An arginine stands out from an otherwise largely nonpolar strand of the target, the urease accessory protein UreD from Actinospica. A 65-residue minibinder is modelled lying along that strand and pairing with a second one nearby. All structures and binding effects described here come from computation, not measurement.

Target sequence: MKARARIVARAQPDGTTRLVTLAGETPLLLRRAPHPDGLDTARVHLLGGASGPIGGDDLAYRVDIGPGARVQVRSVAASLALPGPGGAQSTLACDVQVAAGGSLDWRPEPLIAVRGANHSAHAALELAEGAELFWRQDVVLGREEEESGSLCSRLRIRLAGRVVFDHEFALGPRYPGSLGPAGSAGYRRLTLTAELAADQSRPAVRLALTGAGLPELAHAFIP

Starting binder: MIEFDIEKDITEIVRVKNADGEEYDITVEIEYDPDDNTLTIDFIAESGYTLSTTTLKGIKIKIKN

Modelled complex:
Amino acid sequence: MKARARIVARAQPDGTTRLVTLAGETPLLLRRAPHPDGLDTARVHLLGGASGPIGGDDLAYRVDIGPGARVQVRSVAASLALPGPGGAQSTLACDVQVAAGGSLDWRPEPLIAVRGANHSAHAALELAEGAELFWRQDVVLGREEEESGSLCSRLRIRLAGRVVFDHEFALGPRYPGSLGPAGSAGYRRLTLTAELAADQSRPAVRLALTGAGLPELAHAFIP
Amino acid sequence: MIEFDIEKDITEIVRVKNADGEEYDITVEIEYDPDDNTLTIDFIAESGYTLSTTTLKGIKIKIKN
């Protein structure tokens, strides 16, 4: 299935953020939600992730945050990357622009790489000087007691035209070295967070590995 | 190789080389939370340099004992 979704936000003179575009296509559905702590920030929920992406899907988000506009993105449930016919790959692209003084806080619920899944994620973030960013990618390797599916992911962040972060990883059965000598990544959940404050010239990047034990990371393919 | 003791948070500075042959420092902060079984690694590149797959793959961490 091919689907495109778009978020365009602009700051208003009264200090609020207007979502001038909030356009989804099944299965990429979008809804504005109330923000609990403020009127200057628009909150968007990503919907429809509980049964996908499915192998063969071609999915993309486009996000444009105007000068001084503030957007928080959340989802309502974890997503399941599911296998498709013939092991076809599903793809999800996120193309983001954040203008000067703009802010994006992107924290969807985890993506679960289900057994047999073949998923590719790609995010390209273009930030102007003075933009703010919080970006979280949260991945669970298989359901409980389930062999993980295969996932590859790339995140590239440009600040004022200069690349400041460009990282990719690949995990699962299609990437044999990714599982280490014991046939396991050594963790069940990987969370990658990139954060850029308005007065910073480089992101702070955090990798959190949660799960099964304390393996030596020398046998795991960590970024 | 960074050797990490799960009972003590550490900060290490690792010198890396990017695809263009440039050398720079990455500050690596490591902690472990036994309550949720989570190893956390923070990476901060020297100003003006990129955190990339090439330079991050060069960082090896070993859990002590």

The arginine, target R206, forms a salt bridge with binder D42. Binder residues 37 to 43 pair through backbone hydrogen bonds with target residues 205 to 211, while binder L51 and T53 bond to the target strand carrying V164 and D166. Each mutant is made from, and compared with, the best design so far.

## Mutant 1

Binder A45 hydrogen bonds through its backbone to target R202, and binder Y49 grazes target V164. What do the loop substitutions A45P and Y49K do?

Prediction: The mutant scores level with the starting design, which stays in place. P45 keeps the bond and packs against R202, but binder I44 and T50 lose some packing, so the effects may cancel.

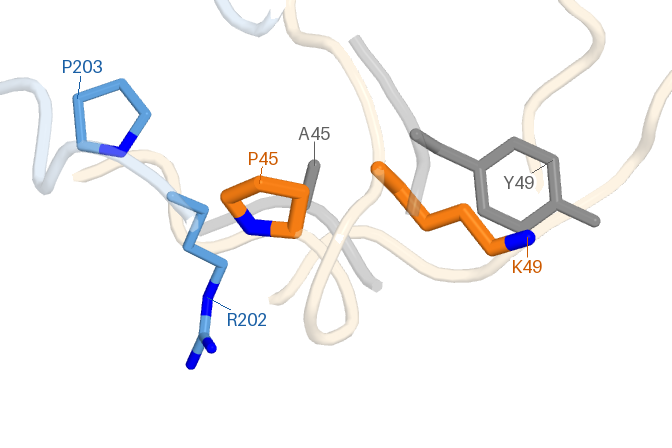
A45P and Y49K with target R202 and P203, showing old side chains in gray, new ones in orange and target residues in blue. In every panel, a dashed line is a polar contact in that particular model; a bond that most other predictions lack is treated as absent in the text.

## Mutant 2

On the binder's main pairing strand, T38 hydrogen bonds to target T210. How does T38F fare?

Prediction: It is a far poorer predicted binder, with no reliable placement on the target. Phenylalanine lacks the hydroxyl, and its ring may crowd the paired strands.

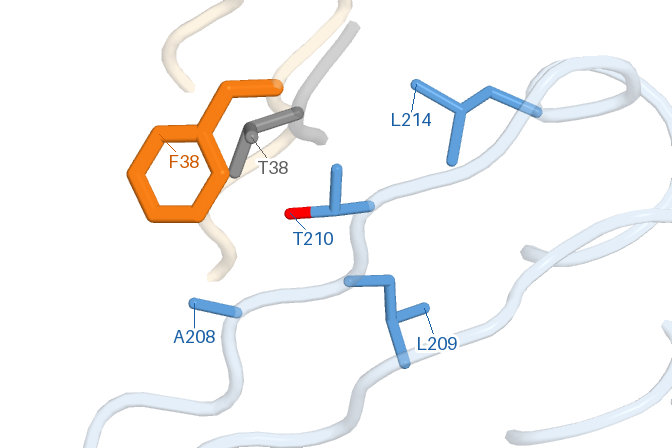
T38F with target A208, L209, T210 and L214.

## Mutant 3

Binder strand residues T40 and I44 rest on target R202 or R206, with T40 on the latter, while loop residues S47 and Y49 only brush the target. What follows from T40I, I44Y, S47P and Y49K?

Prediction: The set is expected to help, and all four are carried forward. I40 stays on R206, Y44 lies on target A204, and binder T38 gains target A208. Isoleucine may suit the arginine's hydrocarbon stem, but no single substitution can be credited.

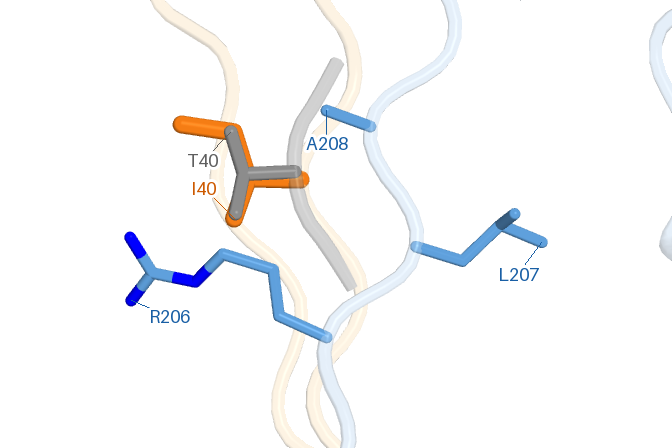
T40I with target R206, L207 and A208.

## Mutant 4

Binder I6 and Y32 touch target L214, with Y32 also on L217, while binder L56 and I59 meet target H167 and I222, respectively. What is the effect of I6V, Y32H, L56H and I59V?

Prediction: This mutant scores far below the best design so far. The binder shifts, and although V6 and H32 still reach L214, H56 has no stable partner and V59 only skims the target. Smaller or more polar side chains probably thin the nonpolar packing.

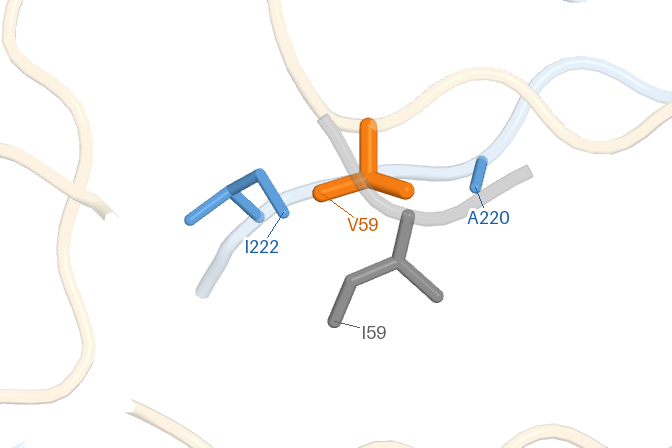
I59V with target A220 and I222.

## Mutant 5

On the binder's second pairing strand, T50 hydrogen bonds to the backbone of target V163, and L51 packs against target F165 and V205. What happens with T50V and L51V?

Prediction: The pair is computed to be strongly unfavorable. The binder moves, V50 cannot make the hydrogen bond, and V51 keeps its backbone pairing but no longer reaches V205. Either loss could matter.

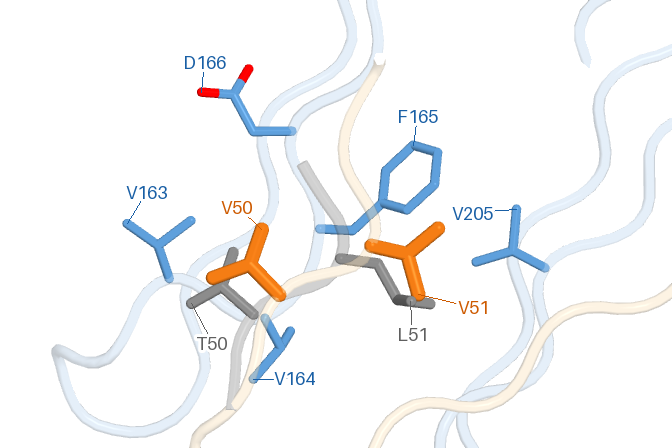
T50V and L51V with target V163, V164, F165, D166 and V205.

## Mutant 6

Binder loop residue E46 lightly touches target R202, and L56, in the binder's helix, leans on target H167. How do E46Q and L56Q compare?

Prediction: They underperform in silico by a wide margin. Q46 remains peripheral, Q56 loses H167, and the binder shifts, breaking the backbone bond from its L51 to target V164. Together with mutant 4, this suggests that leucine at 56 steadies the neighboring strand, though neither mutant isolates it.

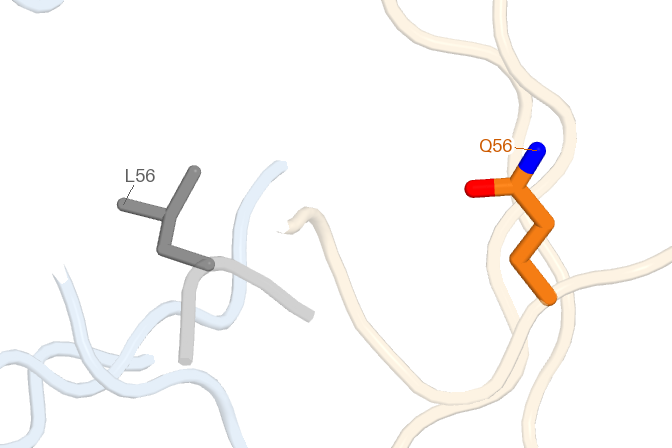
L56Q, with the old binder laid onto the new pose and no target residue near enough to draw.

## Mutant 7

Binder A45 bonds through its backbone to target R202, and strand residue S52 has only glancing contact with target D166. What comes of A45P with S52D?

Prediction: The mutant is a better predicted binder and becomes the best design so far. P45 adds packing on R202, D52 lies against D166, and binder F43 gains packing on target V205. Proline may stiffen the loop, although it brought no net gain in mutant 1. The contacts do not explain why two neighboring aspartates are tolerated.

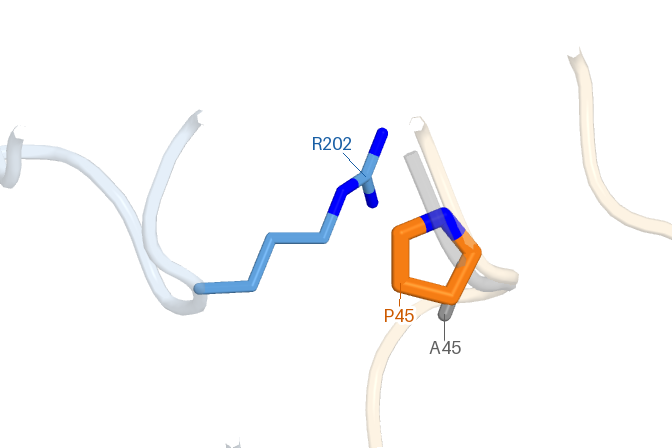
A45P with target R202.

## Mutant 8

Binder F43 pairs with and packs against target V205, while T53 in the helix bonds to the backbones of target D166 and E168. Where do F43D and T53S lead?

Prediction: They are expected to hurt greatly, and no dependable bound arrangement emerges. Placing a charge against nonpolar V205 is the likelier cause, since serine retains a hydroxyl, but the two effects are not separated.

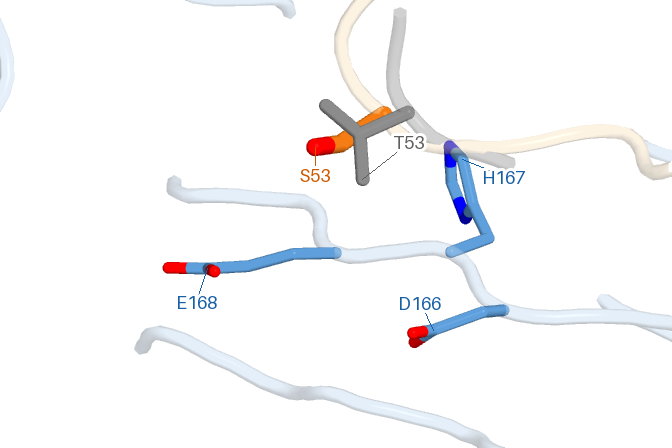
T53S with target D166, H167 and E168.

## Mutant 9

Binder E46 sits at the fringe of target R202, and binder D52 rests on target D166. What do E46F and D52N change?

Prediction: The result falls far below the best design so far. F46 and N52 touch the target much as before, so contacts offer no explanation. Both substitutions remove a negative charge, which might matter at a site with several arginines.

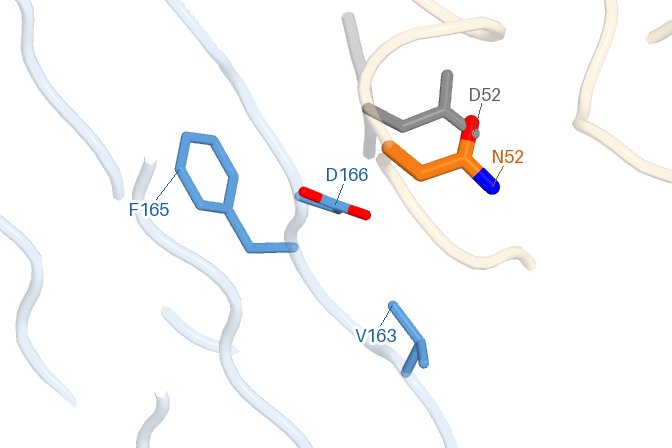
D52N with target V163, F165 and D166.

## Mutant 10

Binder D52 contacts target D166, and I61, on the binder's last strand, contacts target I222. How are D52Q and I61M received?

Prediction: The combination is computed to be highly unfavorable, leaving the binder's position uncertain. Both new side chains are more flexible and may fit less snugly, and glutamine also drops a charge.

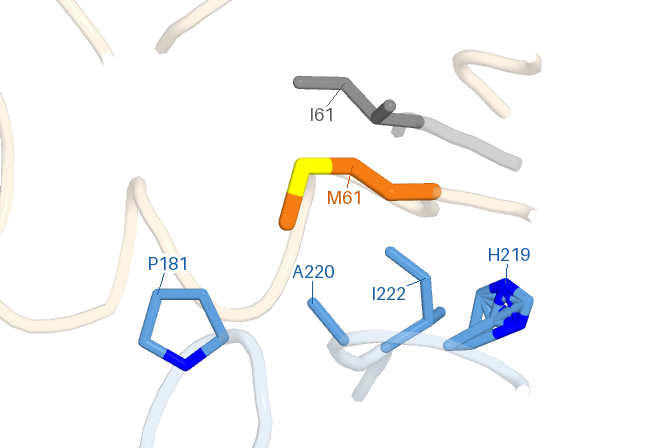
I61M with target P181, H219, A220 and I222.

## Mutant 11

Binder P45 lies against target R202 and bonds to it through the backbone. What does P45S do alone?

Prediction: It scores far below the proline version, and its docking is unresolved. Alanine is tolerated here in earlier designs, so proline is not essential. Serine may be too polar, or too loose, to hold this loop in shape.

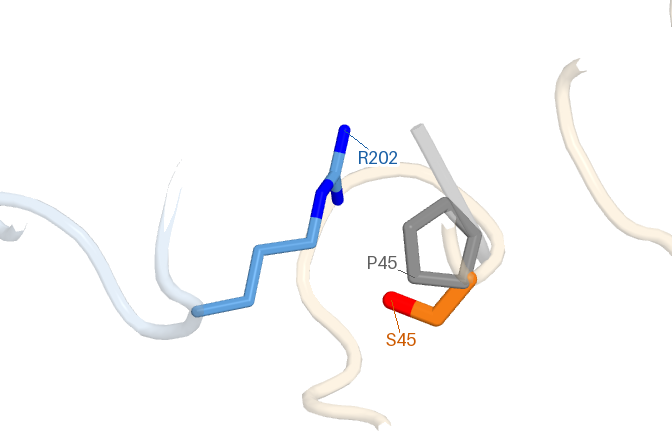
P45S with target R202, the mutant laid onto the earlier design's pose.

## Mutant 12

Binder Y32 covers target L214 and L217, I40 meets target R206, T53 bonds to target D166 and E168, and terminal N65 has no regular partner. What about Y32F, I40M, T53M and N65L?

Prediction: Together they make a much poorer predicted binder. F32 and M40 keep their partners, L65 reaches L214, and M53 packs against target H167 and E168. However, the bond to the E168 backbone disappears, as does binder F43's packing on target V205, and these losses may outweigh the gains.

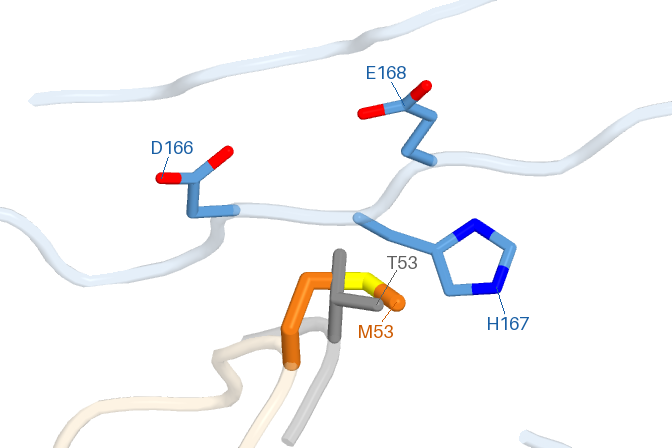
T53M with target D166, H167 and E168.

## Mutant 13

Binder loop residue I6 touches target L214. How does I6V fare by itself?

Prediction: It outperforms the best design so far in silico and is kept. V6 makes no lasting target contact, so the contacts leave the gain unexplained. The drop in mutant 4 probably arose from its other substitutions.

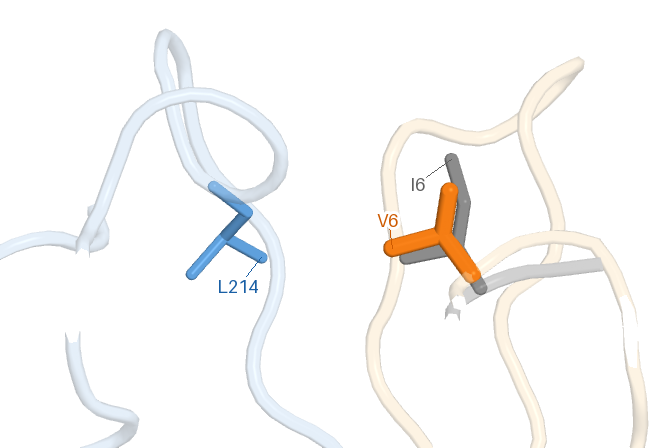
I6V with target L214.

## Mutant 14

In the binder's loops, K49 skims target V163 and V164, and I59 packs against target I222. What results from K49Y and I59R?

Prediction: The pair is expected to hurt badly, with no trustworthy model of the complex. Tyrosine at 49 is tolerated in the starting design, so suspicion falls on the charged arginine replacing a nonpolar partner of I222.

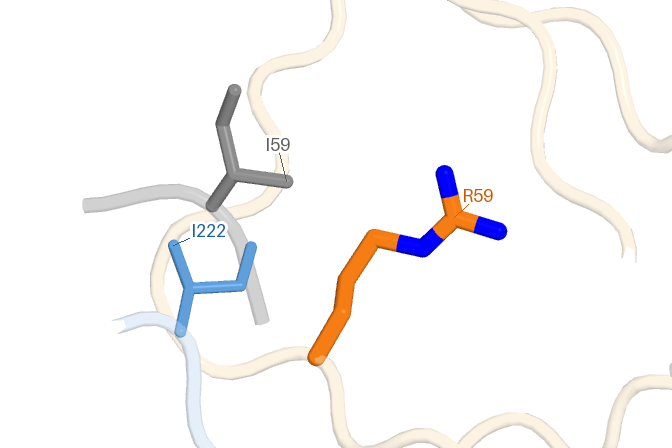
I59R with target I222, the mutant laid onto the earlier design's pose.

## Mutant 15

Binder I40 lies on target R206, and binder D52 on target D166. What is the outcome of I40T with D52E?

Prediction: This mutant underperforms heavily in silico. Both new residues keep those partners, while binder T50 gains target V164 and binder P45 loses target P203. Less nonpolar surface at 40 or a longer acid at 52 could be responsible, but the contacts do not settle it.

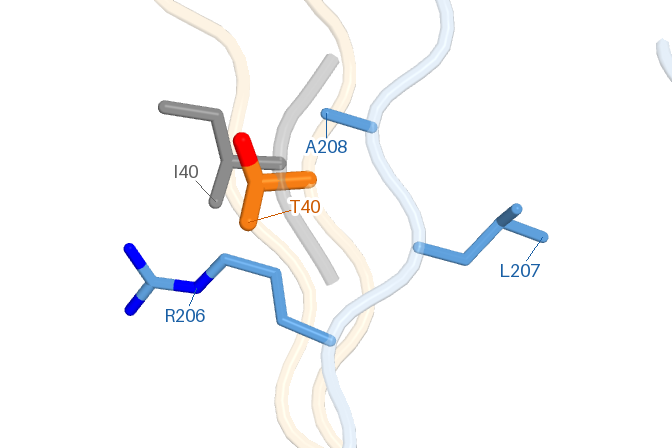
I40T with target R206, L207 and A208.

## The resulting design

The best design overall is mutant 13, a far better predicted binder than the start, with a confidently modelled interface. It carries I6V, T40I, I44Y, A45P, S47P, Y49K and S52D.

Final binder: MIEFDVEKDITEIVRVKNADGEEYDITVEIEYDPDDNTLIIDFYPEPGKTLDTTTLKGIKIKIKN

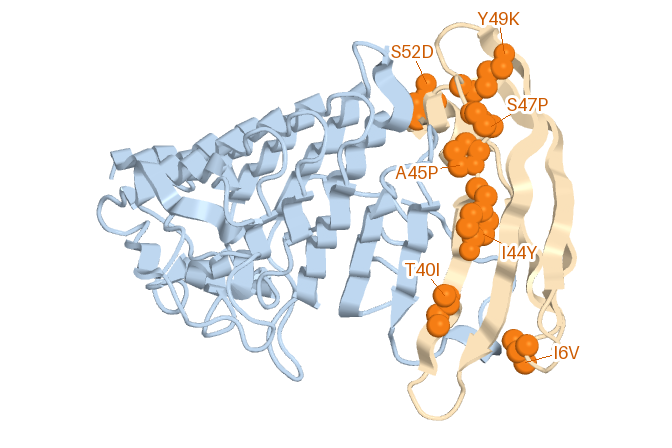
The whole final complex, with the target pale blue, the binder pale orange and side chains that differ from the start as orange spheres.

## What does this target want from a binder?

The predictions favor backbone pairing along three stretches: binder 37 to 43 with target 205 to 211, binder 51 and 53 with target V164 and D166, and binder 61 and 63 with target A220 and A218. Threonines at binder 38, 50 and 53 add hydrogen bonds, and D42 supplies the salt bridge to target R206.

Around this frame, the models favor nonpolar side chains: binder I40 on target R206, F43 and L51 on target V205, L56 on target H167, and I59 and I61 on target I222. They also prefer valine to isoleucine at binder 6 and proline to serine at 45. Aspartate appears favored at 52, though it is only ever changed alongside other positions.

The predictions argue against a bulky ring at binder 38. With less certainty, because these substitutions come in groups, they also disfavor removing the hydroxyl at 50 or 53, shortening L51, and putting polar or charged side chains at 43, 56 or 59.